# Shaping a nanobody against a DUF3168 domain

A tryptophan followed by a leucine, near the point where a strand runs into a short loop, is the landmark of the site considered here. The target was a DUF3168 domain-containing protein from Planctomycetota, possibly one domain of a longer chain, and the binder was a 119-residue nanobody.

Target sequence: MLRLEHALYTRWSEDATLVGLIPPQNVWTGCQTPPRLPGACLRCLAEERAWLTAKPEWADRIHIQVTLWSESFDHLRKSLDAVRRVYHGASLDLGDGGRVVRVTYRRMTIEDQEHNVWRGTVEFDALALRPVVTT

Starting nanobody: QVKLEESGGGLVQAGRSLRLSCAASEHTFESLNMGWFRQAPGKERESVAVILSFFDYTSYADSVKGRFTISRDNAKKTLYLQMNSLKPEDTAVYYCAAMTPGRVGFDSWGQGTQVTVSS

Predicted complex (target, then binder):
């Protein structure tokens, strides 16, 4: 979980459009609400695990939530679209021999919050592979 | 549990090809994680190839990579193993297996089909 959230953060920081909309210092991992606006939270929840005995690896299906807050509806819409573009179809290196082979867009929602604040969420599923550790 | 039935095994010369089929009795066939396993006499059963329902991701044992291809036809509810460039060490009983989504282990097995590769 933690390594995937960091990989998502790294991918965010590599995209000039997304950085221009929400800079990486306003993106946090594991939060529900960012401490500053406009801001984003990256969260990963494992849903299931399978053993790939043909090549000894763990295969995890992971639910990814990217939640954004902004005081501008137009800015929020642009940011959600950029998040979808950056992550849909992505492959990610987890830095420990593990890898995400595919990230798939699932859905996007927008909520009107009080005081001219808008919240949007983009959800993905990911297939992560990690080798079985044999010291 | 899913009822599985293998076919397509037989005797074949080294260097030739065979295609194994596995018919499944499950109307939600496309949601199954499936695989091919084999067991040679006096050896443990080993995994040959796996196909996950999630993204149709495939994985192969190193000993068959580049020679064997796992695939499936959801309309026919059939899993396939295309075995090219067969070697005598591929001689084994081949089993089709399935697991339901969210399971770690394979819980449904066919009865097996013999593949014999002569030199």

All structures were computer models, and every effect on binding was predicted by scoring them, with nothing measured. Residues are numbered sequentially along each chain, without an antibody numbering scheme. Mutations always refer to the binder, and each variant was built on and compared with the reference, the best design up to that point. The first reference was the starting nanobody, which had no reliable pose on the target.

## 1. F54I/F55P

Predicted affinity fell with F54I/F55P. Two adjacent aromatic rings in CDR2 gave way to a branched aliphatic side chain and a backbone-constraining proline. Neither design could be placed with confidence, so contacts offered no explanation.

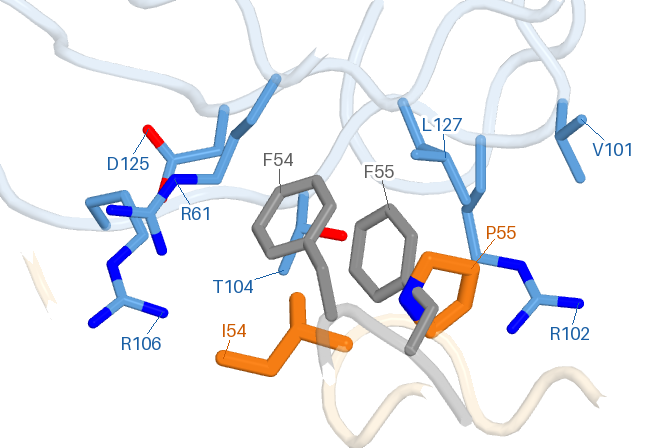
Positions of F54I/F55P near target R61, R102, D125 and L127, with old side chains in gray, new ones in orange and target residues in blue. Each close-up shows one of several predicted models, with close polar atoms joined by dashes; the description keeps to bonds found in a majority of the models.

## 2. Y57E

Y57E was inferior by the score. It exchanged a CDR2 aromatic ring for a negative charge, but the pose remained uncertain and the cost could not be traced to any target residue.

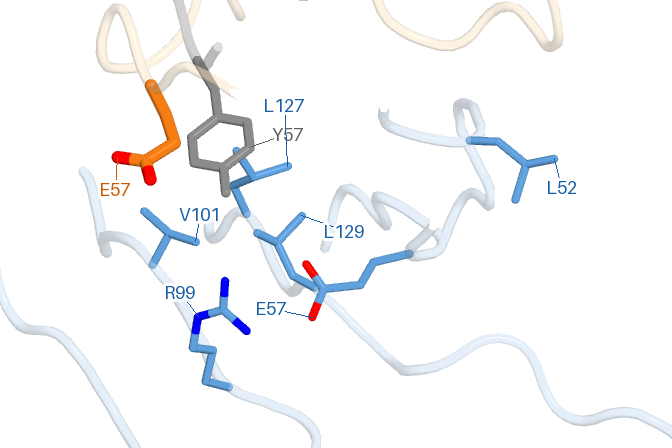
Y57E is shown with target V101, L127 and L129.

## 3. V50L

Lengthening a hydrophobic side chain at the start of CDR2, V50L, was expected to hurt. Again there was no dependable pose to explain why, and the starting sequence remained the reference.

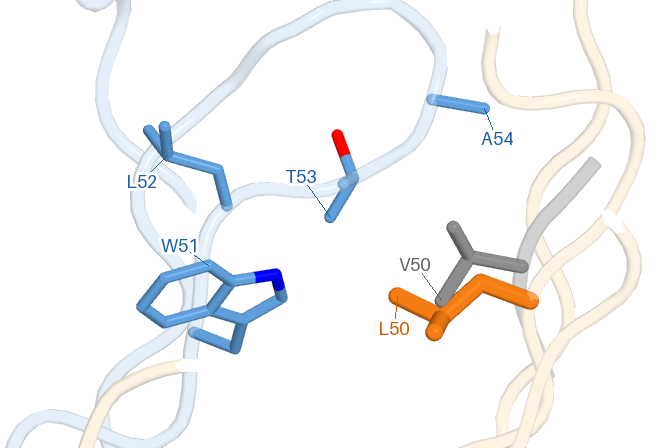
V50L appears beside target W51, L52, T53 and A54.

## 4. T28N/F55L

With T28N/F55L, predicted binding was stronger, and the pair became the reference. A credible pose emerged, in which binder L55 in CDR2 lay against target R102, T104 and L127. Leucine can pair with another leucine and with the nonpolar portions of arginine and threonine. Binder N28 in CDR1 made no consistent contact, although an indirect effect on its loop remained possible, so neither mutation could be credited alone.

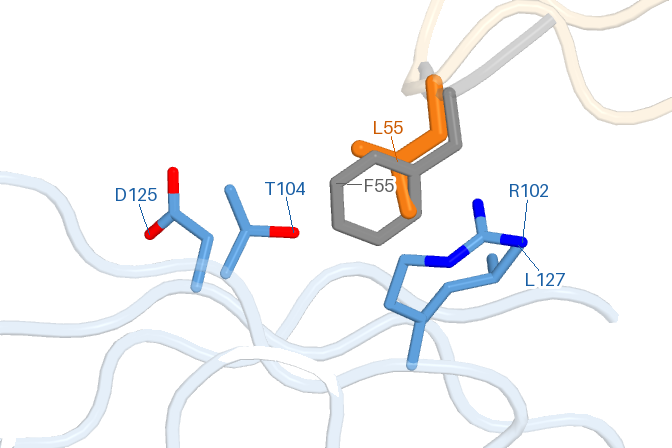
F55L is drawn with target R102, T104, D125 and L127.

## 5. L52K/F54P

Predicted affinity dropped sharply with L52K/F54P, and the pose became unreliable. In the reference, binder L52 had rested on target W51, while binder F54 reached target W51, R61, D125, A126 and L127. A charge in place of the leucine and a proline in place of the broad ring probably undermined this nonpolar packing in CDR2.

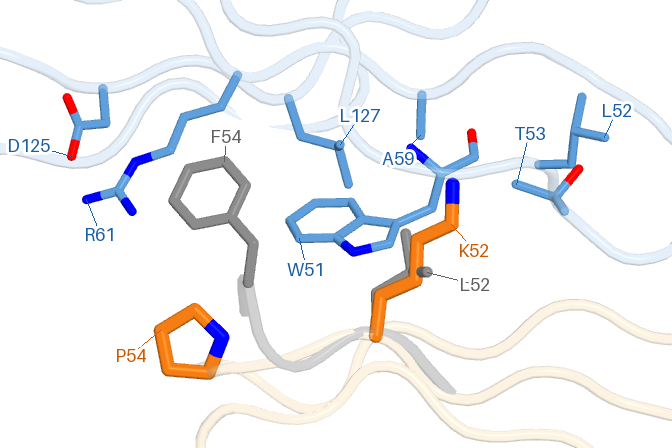
L52K/F54P is overlaid on the earlier design's pose, near target W51, R61, D125 and L127.

## 6. N33H/G105Y

N33H/G105Y was superior by the score and was carried forward. In CDR3, glycine had made no lasting contact, whereas Y105 packed against target W51 and W58. An aromatic ring is a natural partner for tryptophans, which may explain part of the gain. In CDR1, N33 had touched target W51, and H33 instead met A50.

The wider interface shifted too. Framework residues F37 and S47 gained contact with target T53, the serine also forming a hydrogen bond. Binder V50, L52 and F54 lost their contacts with target A54, W51 and D125, respectively. The improvement belonged to the pair and this rearrangement together.

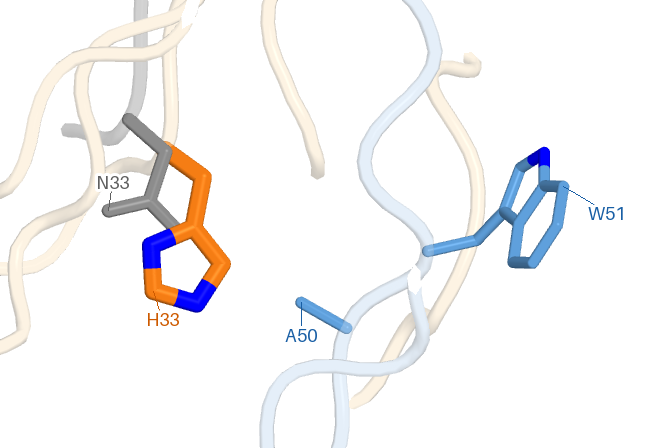
N33H is shown next to target A50 and W51.

## 7. F54L/Y57R

Predicted binding was much weaker for F54L/Y57R, which had no trustworthy pose. Binder F54 had been lying among target E48, A59, R61 and L127, and binder Y57 against V101, L127 and L129. Leucine offered less surface than the first ring, and arginine brought a charge to the wholly hydrophobic partners of the second. Either could have contributed.

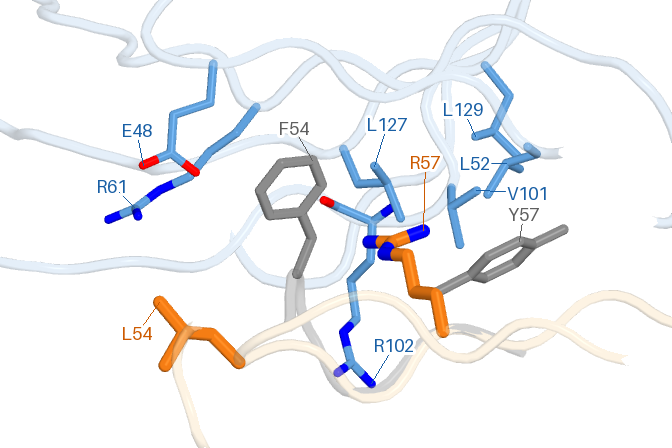
F54L/Y57R is superimposed on the earlier design's pose, with target E48, R61, V101, L127 and L129.

## 8. F54Y/Y57F

F54Y/Y57F was expected to hurt badly. Both positions stayed aromatic, and in effect a hydroxyl moved from one ring to the other, yet the model no longer settled on a pose. The site between target E48, A59, R61 and L127 may have had no room for a hydroxyl, or Y57 may have needed its own. This pair could not separate the two possibilities.

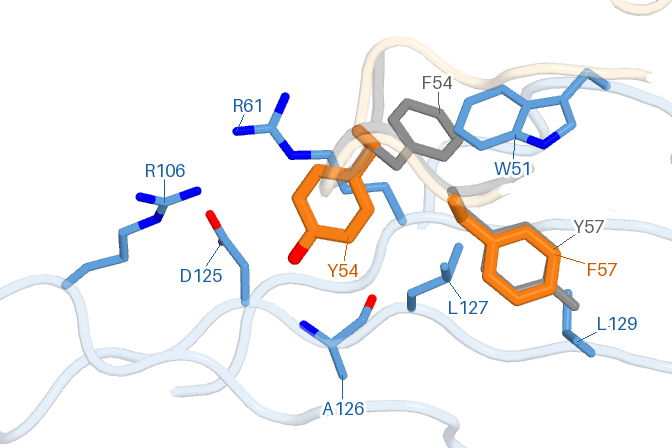
F54Y/Y57F is shown with target W51, R61, L127 and L129.

## 9. F54I/M99N

F54I/M99N was far inferior by the score and could not be docked convincingly. Isoleucine replaced the flat ring that had contacted target R61 and its neighbors. In CDR3, a short, polar asparagine replaced the methionine that had touched target A50. The loss of nonpolar surface at both places was a plausible cause.

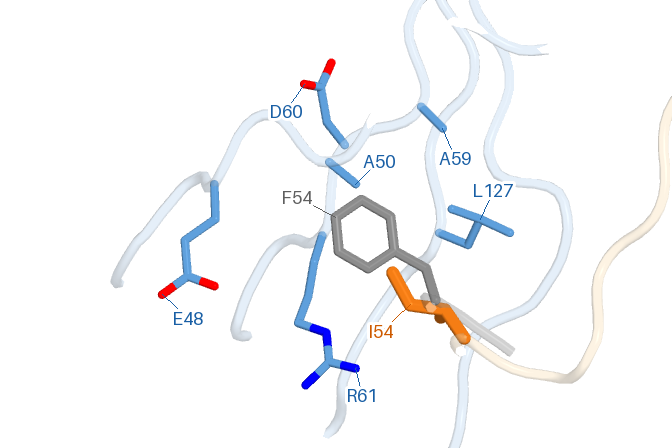
F54I is drawn among target E48, A59, R61 and L127.

## 10. R103Y/F106S

Predicted affinity fell with the CDR3 mutations R103Y/F106S, although a pose survived. Binder R103 had only grazed target R49, and the tyrosine found no regular partner. Binder F106 had packed against target T53, a contact the small serine did not keep.

Framework F37 and S47 also lost T53, including the hydrogen bond, while binder H33, F37 and V50 picked up contacts with target W51. This suggested that the grip on the target's loop was worth more than the added packing on the tryptophan.

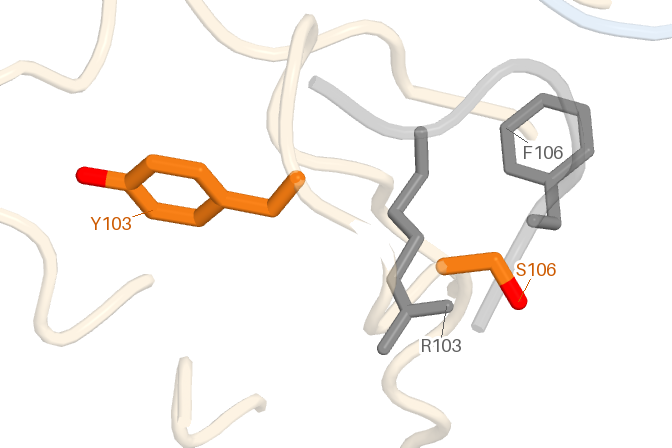
R103Y/F106S is shown with the old binder laid onto the new pose, where no target residue is close enough to be drawn.

## 11. L55F

Predicted affinity rose with L55F, which restored the starting residue and gave the new reference. By this stage the leucine touched only target R102. Phenylalanine kept that contact, added a backbone hydrogen bond to R102 and extended over target D125, A126 and L127. Elsewhere, binder H33 gained a hydrogen bond to target E48, and binder Y57 lost touch with V101.

This single mutation isolated the benefit, and the larger ring seemed to cover the strand surface more fully. Leucine had been part of a favorable pair in variant 4, so either T28N drove that earlier gain or the preference at position 55 depended on the rest of the binder.

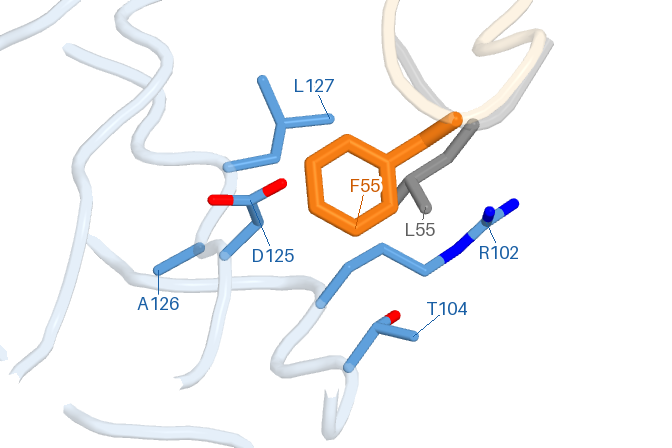
L55F appears with target R102, T104, D125, A126 and L127.

## 12. H33D/F54I

For H33D/F54I, predicted binding was far weaker, and no clear pose remained. Binder H33 had been hydrogen-bonded to target E48, and an aspartate there would probably repel the glutamate. Binder F54, another partner of E48, lost its ring at the same time, so charge alone could not be blamed.

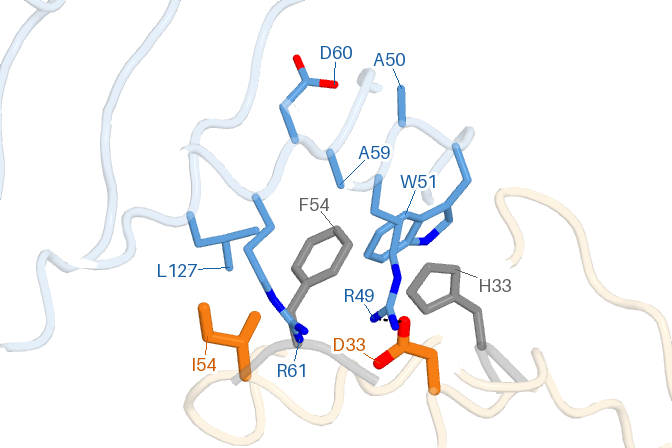
H33D/F54I is shown near target A50, W51, R61 and L127.

## 13. F106Y

The single added hydroxyl of F106Y was expected to hurt. The ring still packed against target T53, but binder V104 lost its backbone-to-backbone hydrogen bond with target W51, and binder Y105 left both W51 and W58. New contacts from binder H33, V50 and Y57 to target A50, L52 and V101, respectively, did not compensate. Accommodating the hydroxyl may have displaced the neighboring stretch of CDR3.

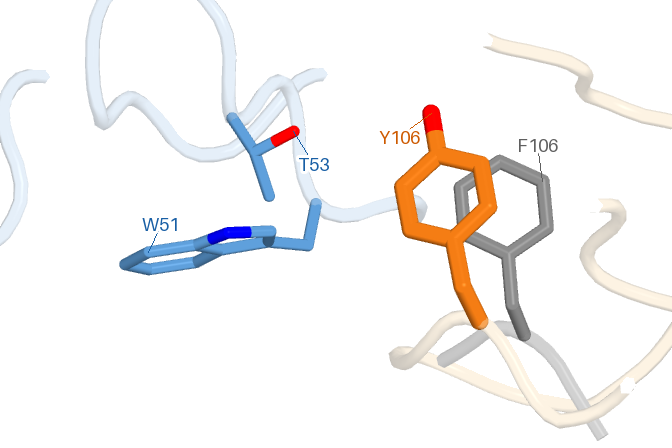
F106Y is drawn beside target W51 and T53.

## 14. Y57F/Y105F

Removing two hydroxyls with Y57F/Y105F weakened predicted binding. Both rings kept their target partners, L127 and L129 for position 57 and W51 and W58 for position 105. The differences lay elsewhere: binder H33 lost its hydrogen bond to target E48, F54 traded target A59 for R49, and V104 lost R49. The hydroxyls may have helped set the pose, but the contacts did not show how.

Because Y57F was compatible with a pose here, F54Y became the likelier culprit in variant 8, though the references differed.

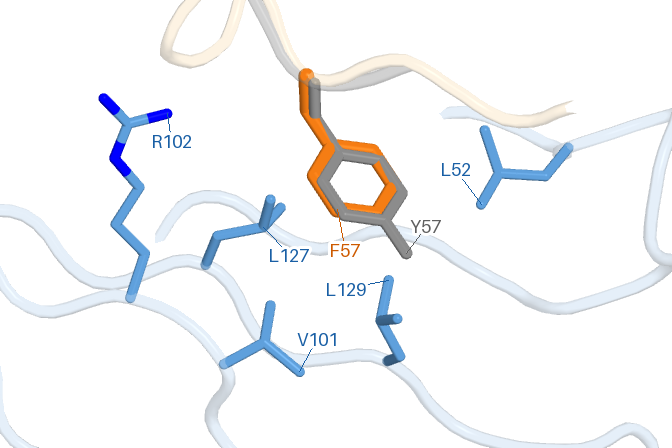
Y57F is shown with target V101, L127 and L129.

## 15. F55D/Y105V

Predicted affinity fell steeply with F55D/Y105V, and confidence in the pose was lost. Aspartate might seem a good match for target R102, but it removed the ring spanning R102, D125, A126 and L127 and put a negative charge near D125. Valine was probably too short to bridge target W51 and W58 as the tyrosine had.

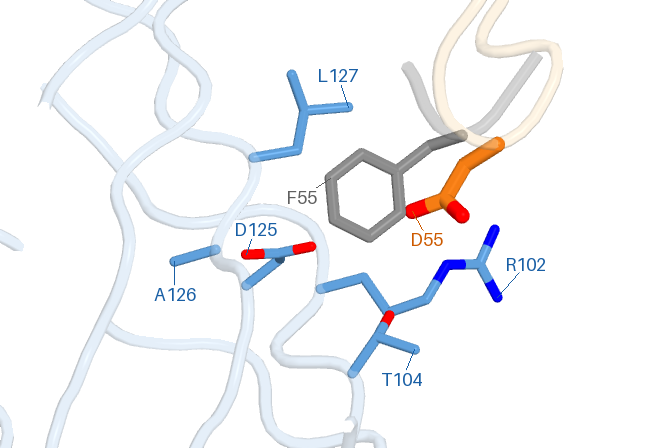
F55D is drawn with target R102, D125 and L127.

## 16. F55L/F106V

F55L/F106V ranked far below the reference by the score and lacked a reliable pose. It undid the gain of variant 11 and shrank the side chain resting on target T53. Since leucine at position 55 had supported a pose before, F106V probably added to the damage.

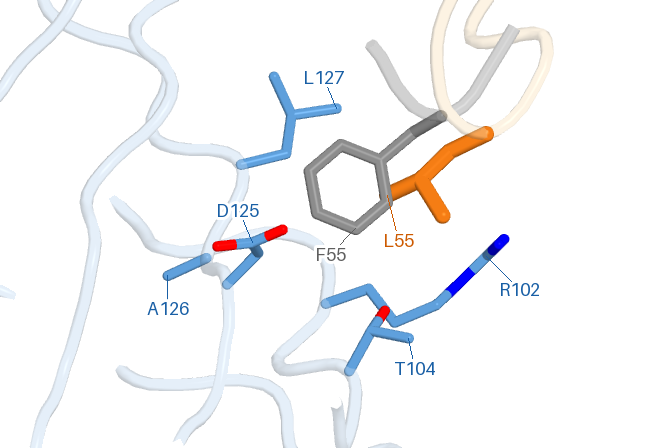
F55L appears against target R102, D125, A126 and L127.

## What the predictions favor

The best design was variant 11, which differed from the start by T28N/N33H/G105Y. It was far superior to the start by the score, although its modelled interface was only moderately confident.

Final nanobody: QVKLEESGGGLVQAGRSLRLSCAASEHNFESLHMGWFRQAPGKERESVAVILSFFDYTSYADSVKGRFTISRDNAKKTLYLQMNSLKPEDTAVYYCAAMTPGRVYFDSWGQGTQVTVSS

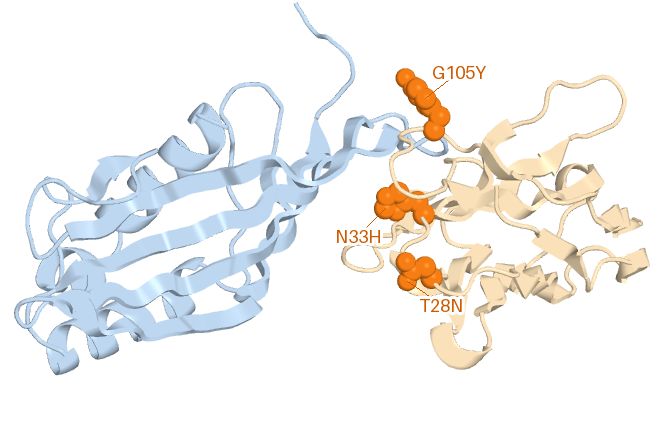
The whole final complex is shown with the target in pale blue, the binder in pale orange and the side chains that differ from the start as orange spheres.

The predictions favored a row of aromatic rings in CDR2: F54 among target E48, A59, R61 and L127, F55 across R102 and D125 to L127, and Y57 on L127 and L129. Phenylalanine beat leucine directly at position 55. Every variant replacing F54 fared worse, but each carried a second mutation.

Around target W51, they favored binder V104 forming a backbone hydrogen bond, tyrosine at 105 against both tryptophans, and nonpolar L52 and M99 on target L52 and A50. Binder H33 supplied a hydrogen bond to target E48. Target T53 was held by binder F106 together with framework F37 and the hydrogen-bonding S47. Binder K65 lay close to the like-charged target K55, a possible liability that was never tested.

The changes to avoid, by these predictions, were shrinking the interface rings, putting charges in their place, bringing an acid up to target E48 and adding a hydroxyl at position 106. Even exchanges between phenylalanine and tyrosine carried a predicted cost, so the models favored particular rings at these positions over aromatic character alone.